Scientist: How does this 64-residue minibinder sit on its target, the Mu-like prophage protein gp16 from Pseudomonadota?

The target is: MRLTKEKAIQLIHIAKQQLCMDELSYRMLLNELTGKNSTKQMTIIQLIKVLEAMENKGFKKTTKRHHSPTTENAKVNSLIAHKIRAIWIDMHKQGLVRDGSENALNAFVRGVVNPIYAKRGMNIQVLNVGALRDDMASLVLERLKKWQARGGL

The starting design is: SRYLERMLREVERMMGRLWNEVMAAARSGSLSDGEQTRSMELIRGMRKLFIRQAELEERIKEAQ

The two are predicted to dock like this:
Amino acid sequence: MRLTKEKAIQLIHIAKQQLCMDELSYRMLLNELTGKNSTKQMTIIQLIKVLEAMENKGFKKTTKRHHSPTTENAKVNSLIAHKIRAIWIDMHKQGLVRDGSENALNAFVRGVVNPIYAKRGMNIQVLNVGALRDDMASLVLERLKKWQARGGL
Amino acid sequence: SRYLERMLREVERMMGRLWNEVMAAARSGSLSDGEQTRSMELIRGMRKLFIRQAELEERIKEAQ
Repeated sequence: MRLTKEKAIQLIHIAKQQLCMDELSYRMLLNELTGKNSTKQMTIIQLIKVLEAMENKGFKKTTKRHHSPTTENAKVNSLIAHKIRAIWIDMHKQGLVRDGSENALNAFVRGVVNPIYAKRGMNIQVLNVGALRDDMASLVLERLKKWQARGGL
Repeated sequence: SRYLERMLREVERMMGRLWNEVMAAARSGSLSDGEQTRSMELIRGMRKLFIRQAELEERIKEAQ
């Protein structure tokens, strides 16, 4: 099975139902994340971003995720991806990033890498740090190291 | 490579099974916090498997 736009929309509707979100709160979330108030015109990347945000709302537990990635993801990821996660956690402890979660790191990674793929004319969309290829993982690592060394400047 | 294609087929199989669990959870109309947490974990699993699928598809293209 392959995740399509239609299936991603269906997952969002199920998430809305399971979270008991009222219509106003749902529409505000969509608009805040994407600038759109309906899933009909969203790209699959925007739909995945909405799903990720809804998952975060559904987990009312302590902030365990701010401490480290799961071991399953680390096994799939390169050693560089592990280093990227460690620096992100350290930068959060230093106050250089507001949100030390993996979701926030994934948003940063998407913002760095996906424009590069777009400029290269590649139809590639990276969604998380674990999906980085070695060249892009190295790029993200070096940008984080420079950011940390400059104190967030 | 045949190894990457095998891994991709495994991911696609897992996505199919997980989708069935998501749909079953949606039909049950979960009302408890435990059932909500399980449903959201299933949805997270679908998102993570999609990411793995996209990564494998890219790596297969590069190996061609």

Colleague: Every structure and binding effect here is predicted, and none is measured. Two binder helices lie against the target's helices and N-terminal loop. On the first, Trp19 rests among target Met1, Lys7, Gln10 and Leu11, while Met23 and Ala26 cover target Ile14. On the second, Met40 and Ile43 meet target Ala15, and Phe50 sits against target Leu3, Ile44 and Ile48. Salt bridges join binder Arg47 to target Glu52 and Glu55, and binder Glu57 to target Arg2.

Scientist: Taking that as the parent sequence, what does R44A do?

Colleague: Computed binding stays about level. Arg44, on the second helix, lies against target Glu55 and Phe59, and alanine keeps only Glu55. The binder moves, breaking its Arg47 bridge to target Glu52 and its Met23 contact with target Gln10, so these interactions seem dispensable here. The parent sequence stays.

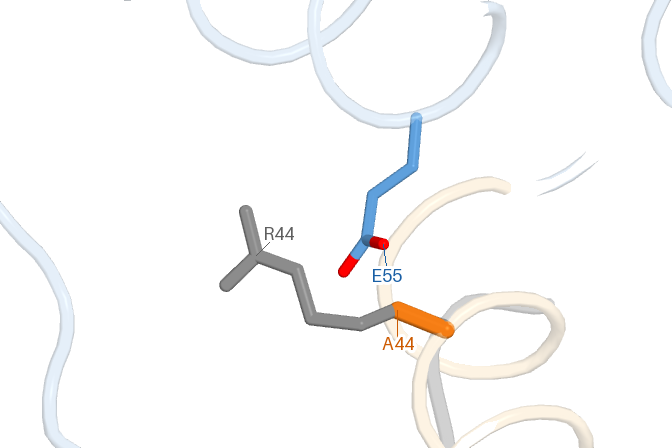
R44A beside target Glu55, with the old side chain gray, the new one orange and target residues blue. Each close-up shows one of several predicted models, with close polar atoms joined by dashes; the description keeps to bonds found in a majority of the models.

Scientist: What about M23W together with E62W?

Colleague: There is little change in computed binding, and neither is kept. Tryptophan at binder position 23 touches target Gln10 and Ile14 just as methionine does, so the larger ring finds no new partner. Position 62 makes no lasting contact either way. The binder resettles, and its Glu12 gains a salt bridge to target Arg2.

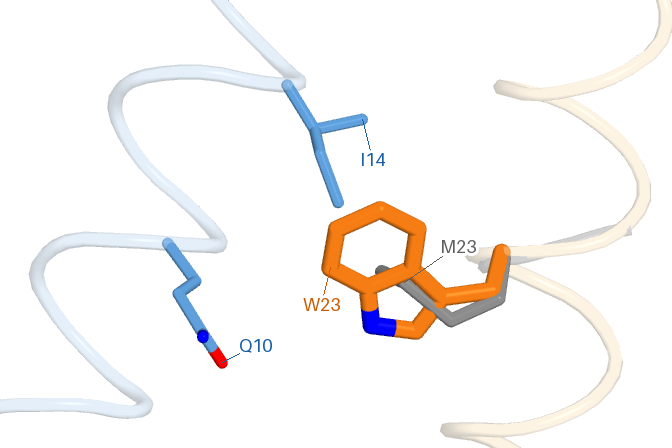
M23W with target Gln10 and Ile14.

Scientist: And W19T, on the first helix?

Colleague: Computed binding goes down sharply, and the binder can no longer be placed reliably. Tryptophan's broad ring spans target Met1, Lys7, Gln10 and Leu11. Threonine is probably far too small to cover that surface, which suggests Trp19 is an anchor.

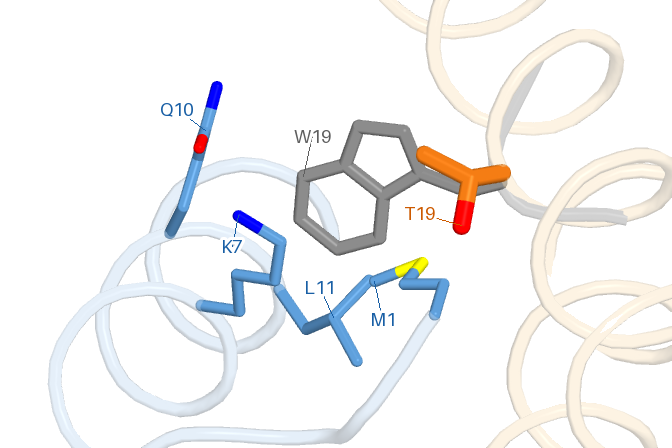
W19T with target Met1, Lys7, Gln10 and Leu11.

Scientist: How does the charge reversal K48E fare?

Colleague: It leaves computed binding much the same, and the parent sequence stands. Neither lysine nor glutamate at this second-helix position holds a contact with the target. The binder shifts and its Arg47 loses the bridge to target Glu52, again at no evident cost.

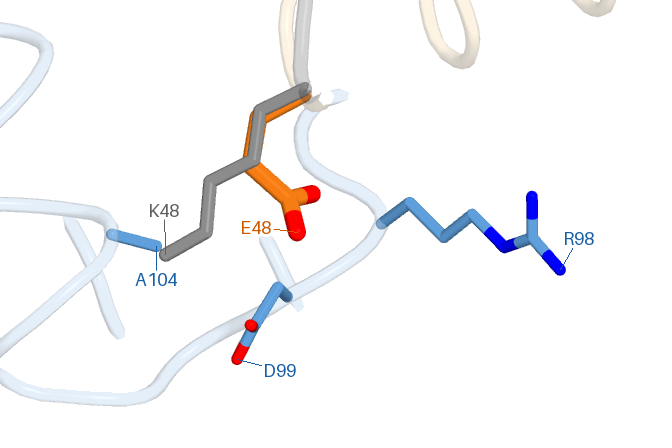
K48E with target Arg98, Asp99 and Ala104.

Scientist: What happens with E62V?

Colleague: Computed binding holds steady, so this is not adopted either. Near the binder's C-terminus, valine engages the target no more than glutamate does. The bridge between binder Arg47 and target Glu52 drops out here too.

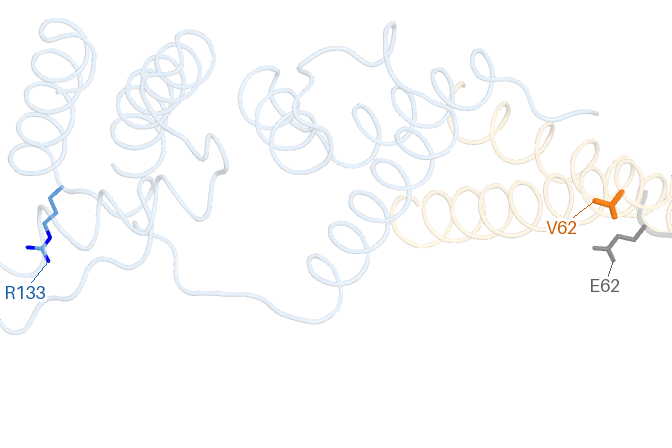
E62V with target Arg133.

Scientist: Suppose a design combines A26M and R47Y.

Colleague: Then computed binding goes down a long way, with no dependable bound structure. In the parent sequence, Ala26 sits against target Ile14, where methionine may be too bulky. Binder Arg47 pairs with target Glu52 and Glu55, salt bridges that neutral tyrosine cannot make. Either substitution, or both, could be responsible.

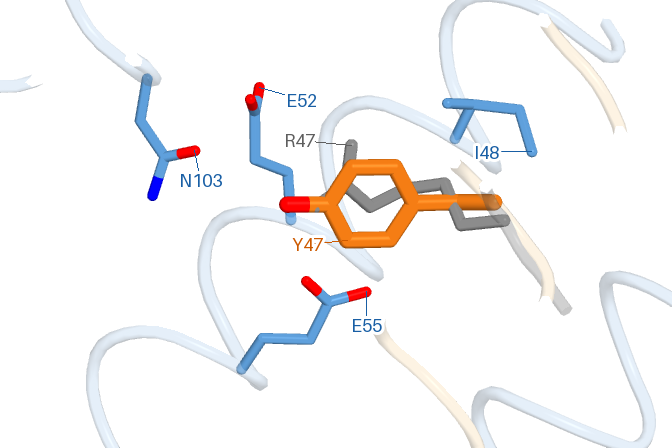
R47Y with target Ile48, Glu52 and Glu55.

Scientist: What does R44K do?

Colleague: Computed binding is essentially unchanged, and arginine stays. The binder adjusts its seat, and lysine, like alanine, touches target Glu55 but not Phe59. Since both are tolerated, this background seems to need neither arginine's reach nor its charge there.

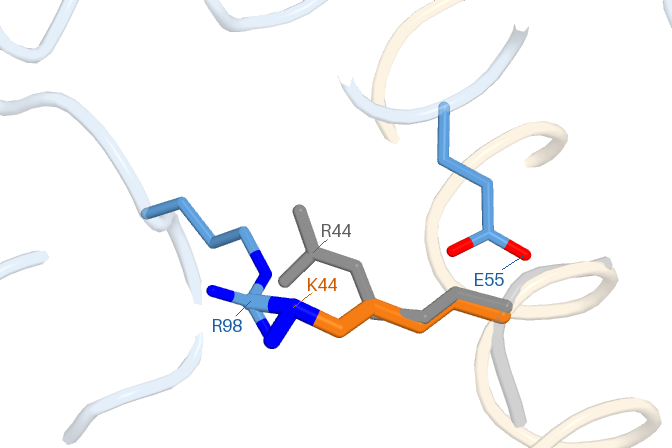
R44K with target Glu55 and Arg98.

Scientist: And E35A, early in the second helix?

Colleague: Computed binding goes up, and this becomes the parent sequence. Glutamate and alanine both only graze target Gln18, so the local contacts don't explain it. The binder does move, gaining a backbone hydrogen bond from its Ser30 to target Gln18 while its Met23 leaves target Gln10. The benefit may be indirect.

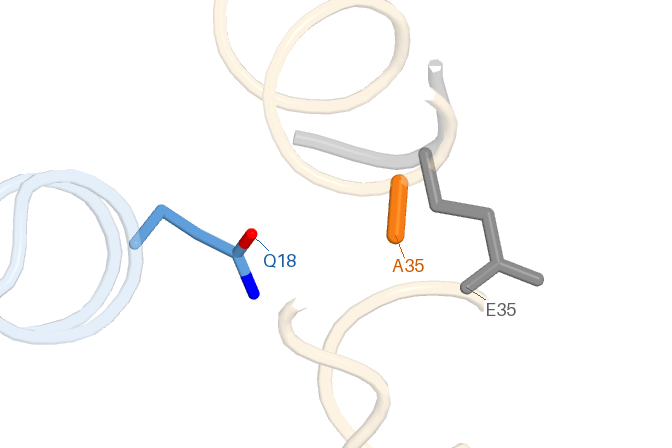
E35A beside target Gln18.

Scientist: On that background, what about M23F with R44K?

Colleague: That pair makes computed binding go down. Phenylalanine keeps methionine's contact with target Ile14, while lysine again gives up target Phe59. Binder Ser30 and Leu31 also lose their hold on target Gln18, though binder Gln36 gains a hydrogen bond to its backbone. R44K alone is neutral in the starting design, which hints at the phenylalanine, but the background differs, so the cause stays open.

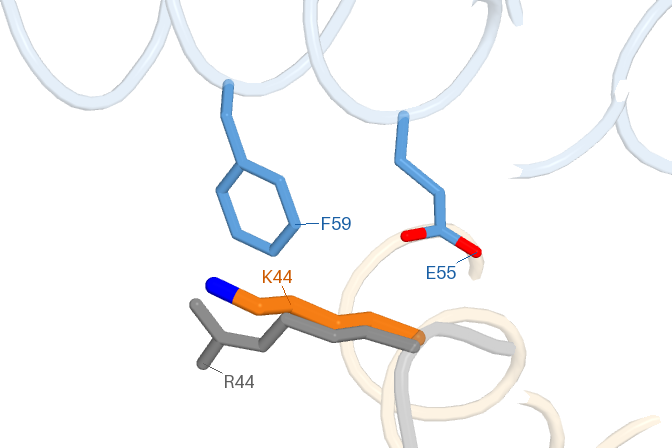
R44K with target Glu55 and Phe59.

Scientist: How about E12Q and Q36G?

Colleague: Computed binding goes down. Glutamine at binder position 12 keeps the backbone hydrogen bond with target Met1 but lacks the charge to pair with target Arg2. Glycine removes the side chain lying against target Gln18, and binder Ser30 loses its hydrogen bond to that residue. Glycine may also loosen the helix. The two substitutions' effects can't be separated.

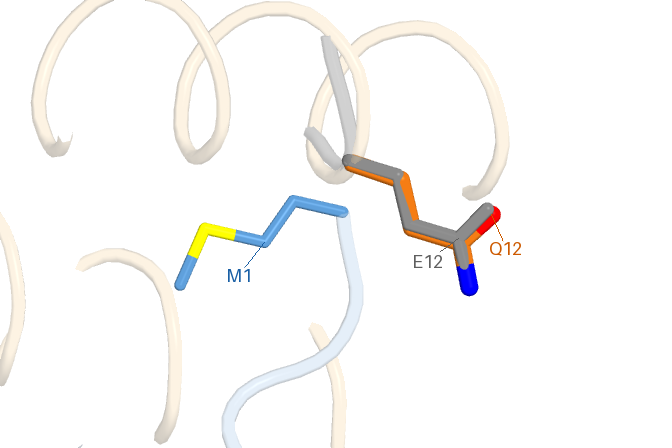
E12Q beside target Met1.

Scientist: What comes of A54L, further along the second helix?

Colleague: With leucine, computed binding goes up, so it joins Ala35 in the parent sequence. Alanine makes no persistent contact, whereas the longer side chain reaches target Leu3, plausibly burying more hydrophobic surface. Binder Met15 and Met23 also pick up target Met1 and Gln10, respectively, and hydrogen bonding to target Gln18 passes from binder Ser30 to Gln36.

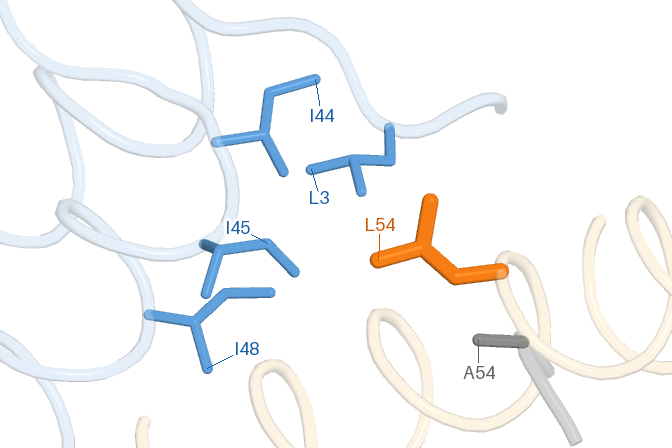
A54L with target Leu3, Ile44, Ile45 and Ile48.

Scientist: And R47K paired with F50Y?

Colleague: Computed binding goes down for this design. Lysine keeps the salt bridge to target Glu55 but loses arginine's contact with target Leu51. Binder Phe50 now lies against target Leu3, Ala8 and Leu11, whereas tyrosine meets Leu3, Ile44 and Ile48. As the binder moves, its Ile51 leaves target Ile48 and its Gln53 loses a hydrogen bond to the backbone of target Leu3. A hydroxyl may suit this nonpolar patch poorly, or lysine's shorter reach may matter.

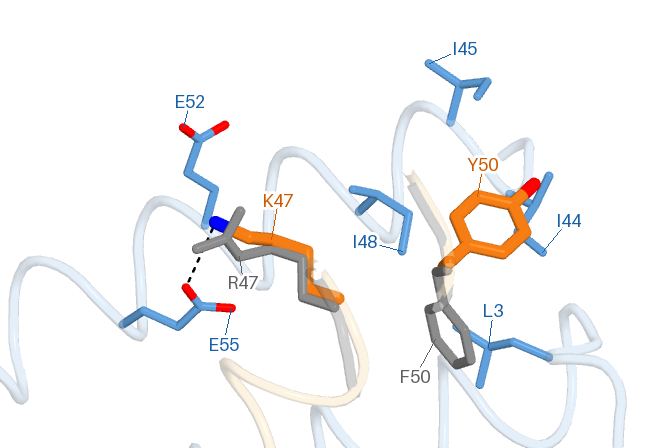
R47K and F50Y with target Leu3, Ile44, Ile48, Glu52 and Glu55.

Scientist: What about M40N with R47S?

Colleague: Here too, computed binding goes down. Binder Met40 touches target Ala15, Leu19 and Glu55, while asparagine merely brushes target Gln18. Serine replaces the salt bridge to target Glu55 with a hydrogen bond and gives up target Ile48, Leu51 and Glu52. Both short, polar residues probably leave surface uncovered, despite new contacts from binder Ile43 and Phe50.

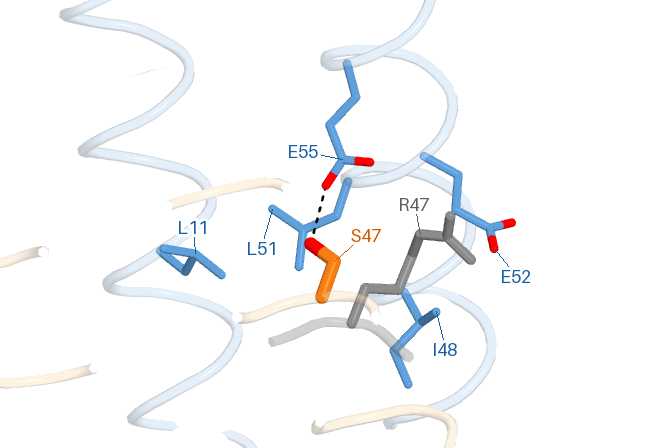
R47S with target Ile48, Leu51, Glu52 and Glu55.

Scientist: What if A35E puts the glutamate back?

Colleague: Computed binding hardly moves, and the parent sequence keeps alanine. The faint contact with target Gln18 disappears, and binder Ala26 gains a backbone hydrogen bond to target Gln17. Alanine's earlier advantage therefore seems to depend on the rest of the binder.

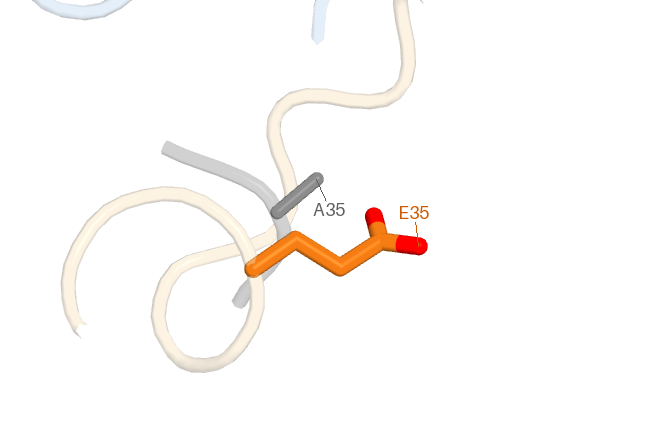
A35E, with no target residue near enough to draw.

Scientist: How do M46L and F50L fare together?

Colleague: Computed binding goes up, and both are carried forward. Binder Leu46 keeps methionine's contact with target Leu11 and adds Leu3. Binder Leu50 keeps target Leu3 and trades Ala8 and Leu11 for Ile44 and Ile48. Binder Val22 also reaches target Leu11, and binder Leu54 reaches target Ile44. The leucines may interlock better with this aliphatic surface. Tyrosine at position 50 has the same partners as leucine, though, so those contacts alone aren't the explanation, and neither substitution gets sole credit.

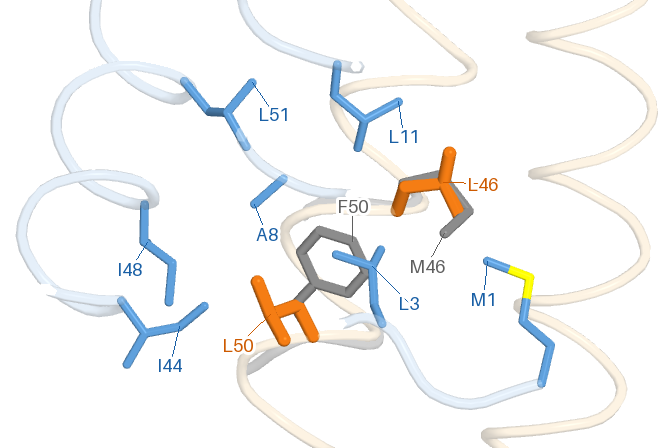
M46L and F50L with target Leu3, Ala8, Leu11, Ile44 and Ile48.

Scientist: What does V22N with R44E give?

Colleague: Computed binding goes down steeply, leaving no trustworthy placement. Asparagine puts a polar amide where binder Val22 meets target Leu11. Binder Arg44 now forms a salt bridge with target Glu55, so glutamate would set like charges together. Repulsion could explain why this differs from R44A, but the asparagine may contribute as much.

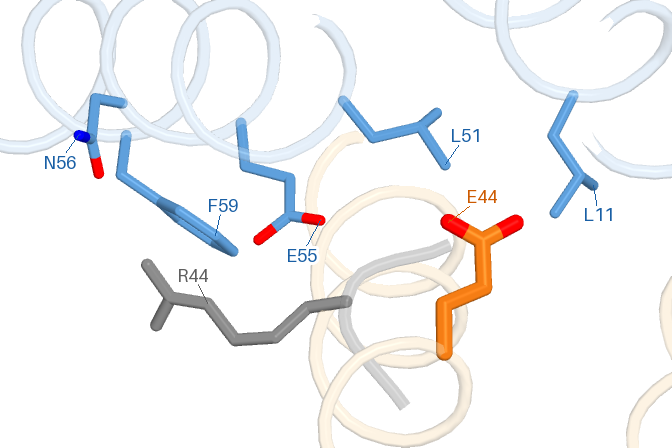
R44E with target Leu51, Glu55, Asn56 and Phe59.

Scientist: And E41K with E57V?

Colleague: Again computed binding goes down by a wide margin, and the bound arrangement is uncertain. In the parent sequence, Glu41 rests on target Phe59 and Glu57 pairs with target Arg2. Valine cannot make that salt bridge, and both substitutions make the binder more positive, but which matters more is unresolved.

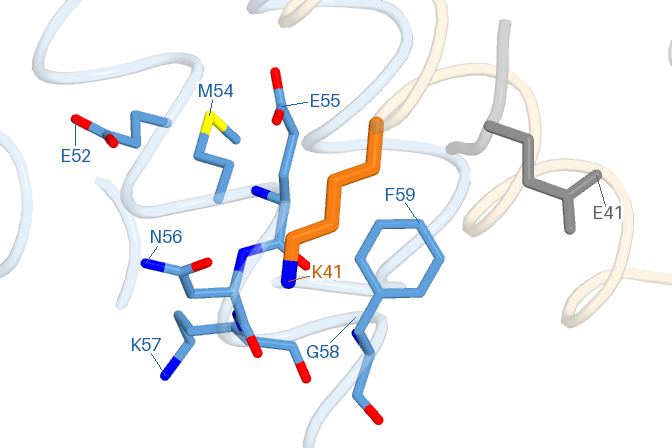
E41K with target Glu55, Lys57, Gly58 and Phe59.

Scientist: What about M15S with S39V?

Colleague: Computed binding goes up, and both enter the parent sequence. Serine at binder position 15 keeps target Leu3 but loses Arg2, while valine at 39 touches target Gln18 as serine does. Binder Gln53 gains contact with target Leu3, yet binder Val22, Ser30 and Met40 each lose an interaction. The contacts don't account for the improvement.

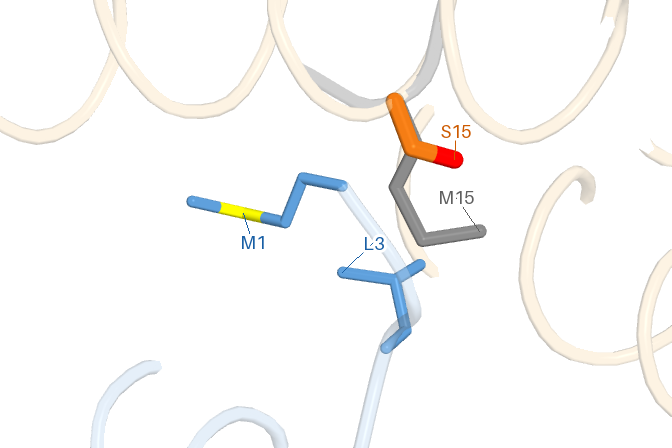
M15S with target Met1 and Leu3.

Scientist: Which design ranks highest overall?

Colleague: The one carrying M15S, E35A, S39V, M46L, F50L and A54L. Its computed binding is far above the starting design's, and its interface is predicted with confidence.

Its sequence is: SRYLERMLREVERMSGRLWNEVMAAARSGSLSDGAQTRVMELIRGLRKLLIRQLELEERIKEAQ

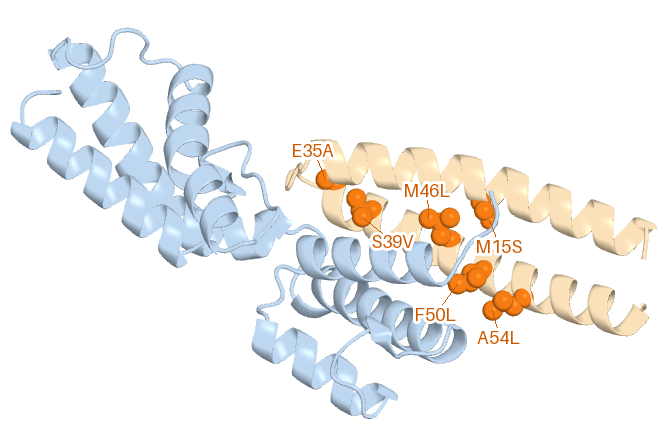
The whole final complex, with the target pale blue, the binder pale orange and side chains that differ from the start as orange spheres.

Scientist: So what does this target want from a binder?

Colleague: The predictions favor a hydrophobic center with complementary charges around it. They favor a large aromatic, tryptophan, at binder position 19, spanning target Met1, Lys7, Gln10 and Leu11. They also favor leucines at binder positions 46, 50 and 54, covering target Leu3, Leu11, Ile44 and Ile48, though only Leu54 is assessed alone. Ser15 and Val39 are favored as a pair, for unclear reasons.

Paired substitutions suggest keeping binder Met40 against target Ala15, binder Arg47 across target Leu51 and Glu55, and acidic binder residues at 12 and 57 near target Arg2. Binder positions 48 and 62 look permissive, 35 depends on context, and 44 accepts alanine or lysine in the starting design.

The clearest thing to avoid is a small residue in place of Trp19. With less certainty, the predictions also disfavor short polar residues at binder positions 22 and 40, bulk at 26, glycine at 36, replacing Arg47, and a negative charge facing target Glu55.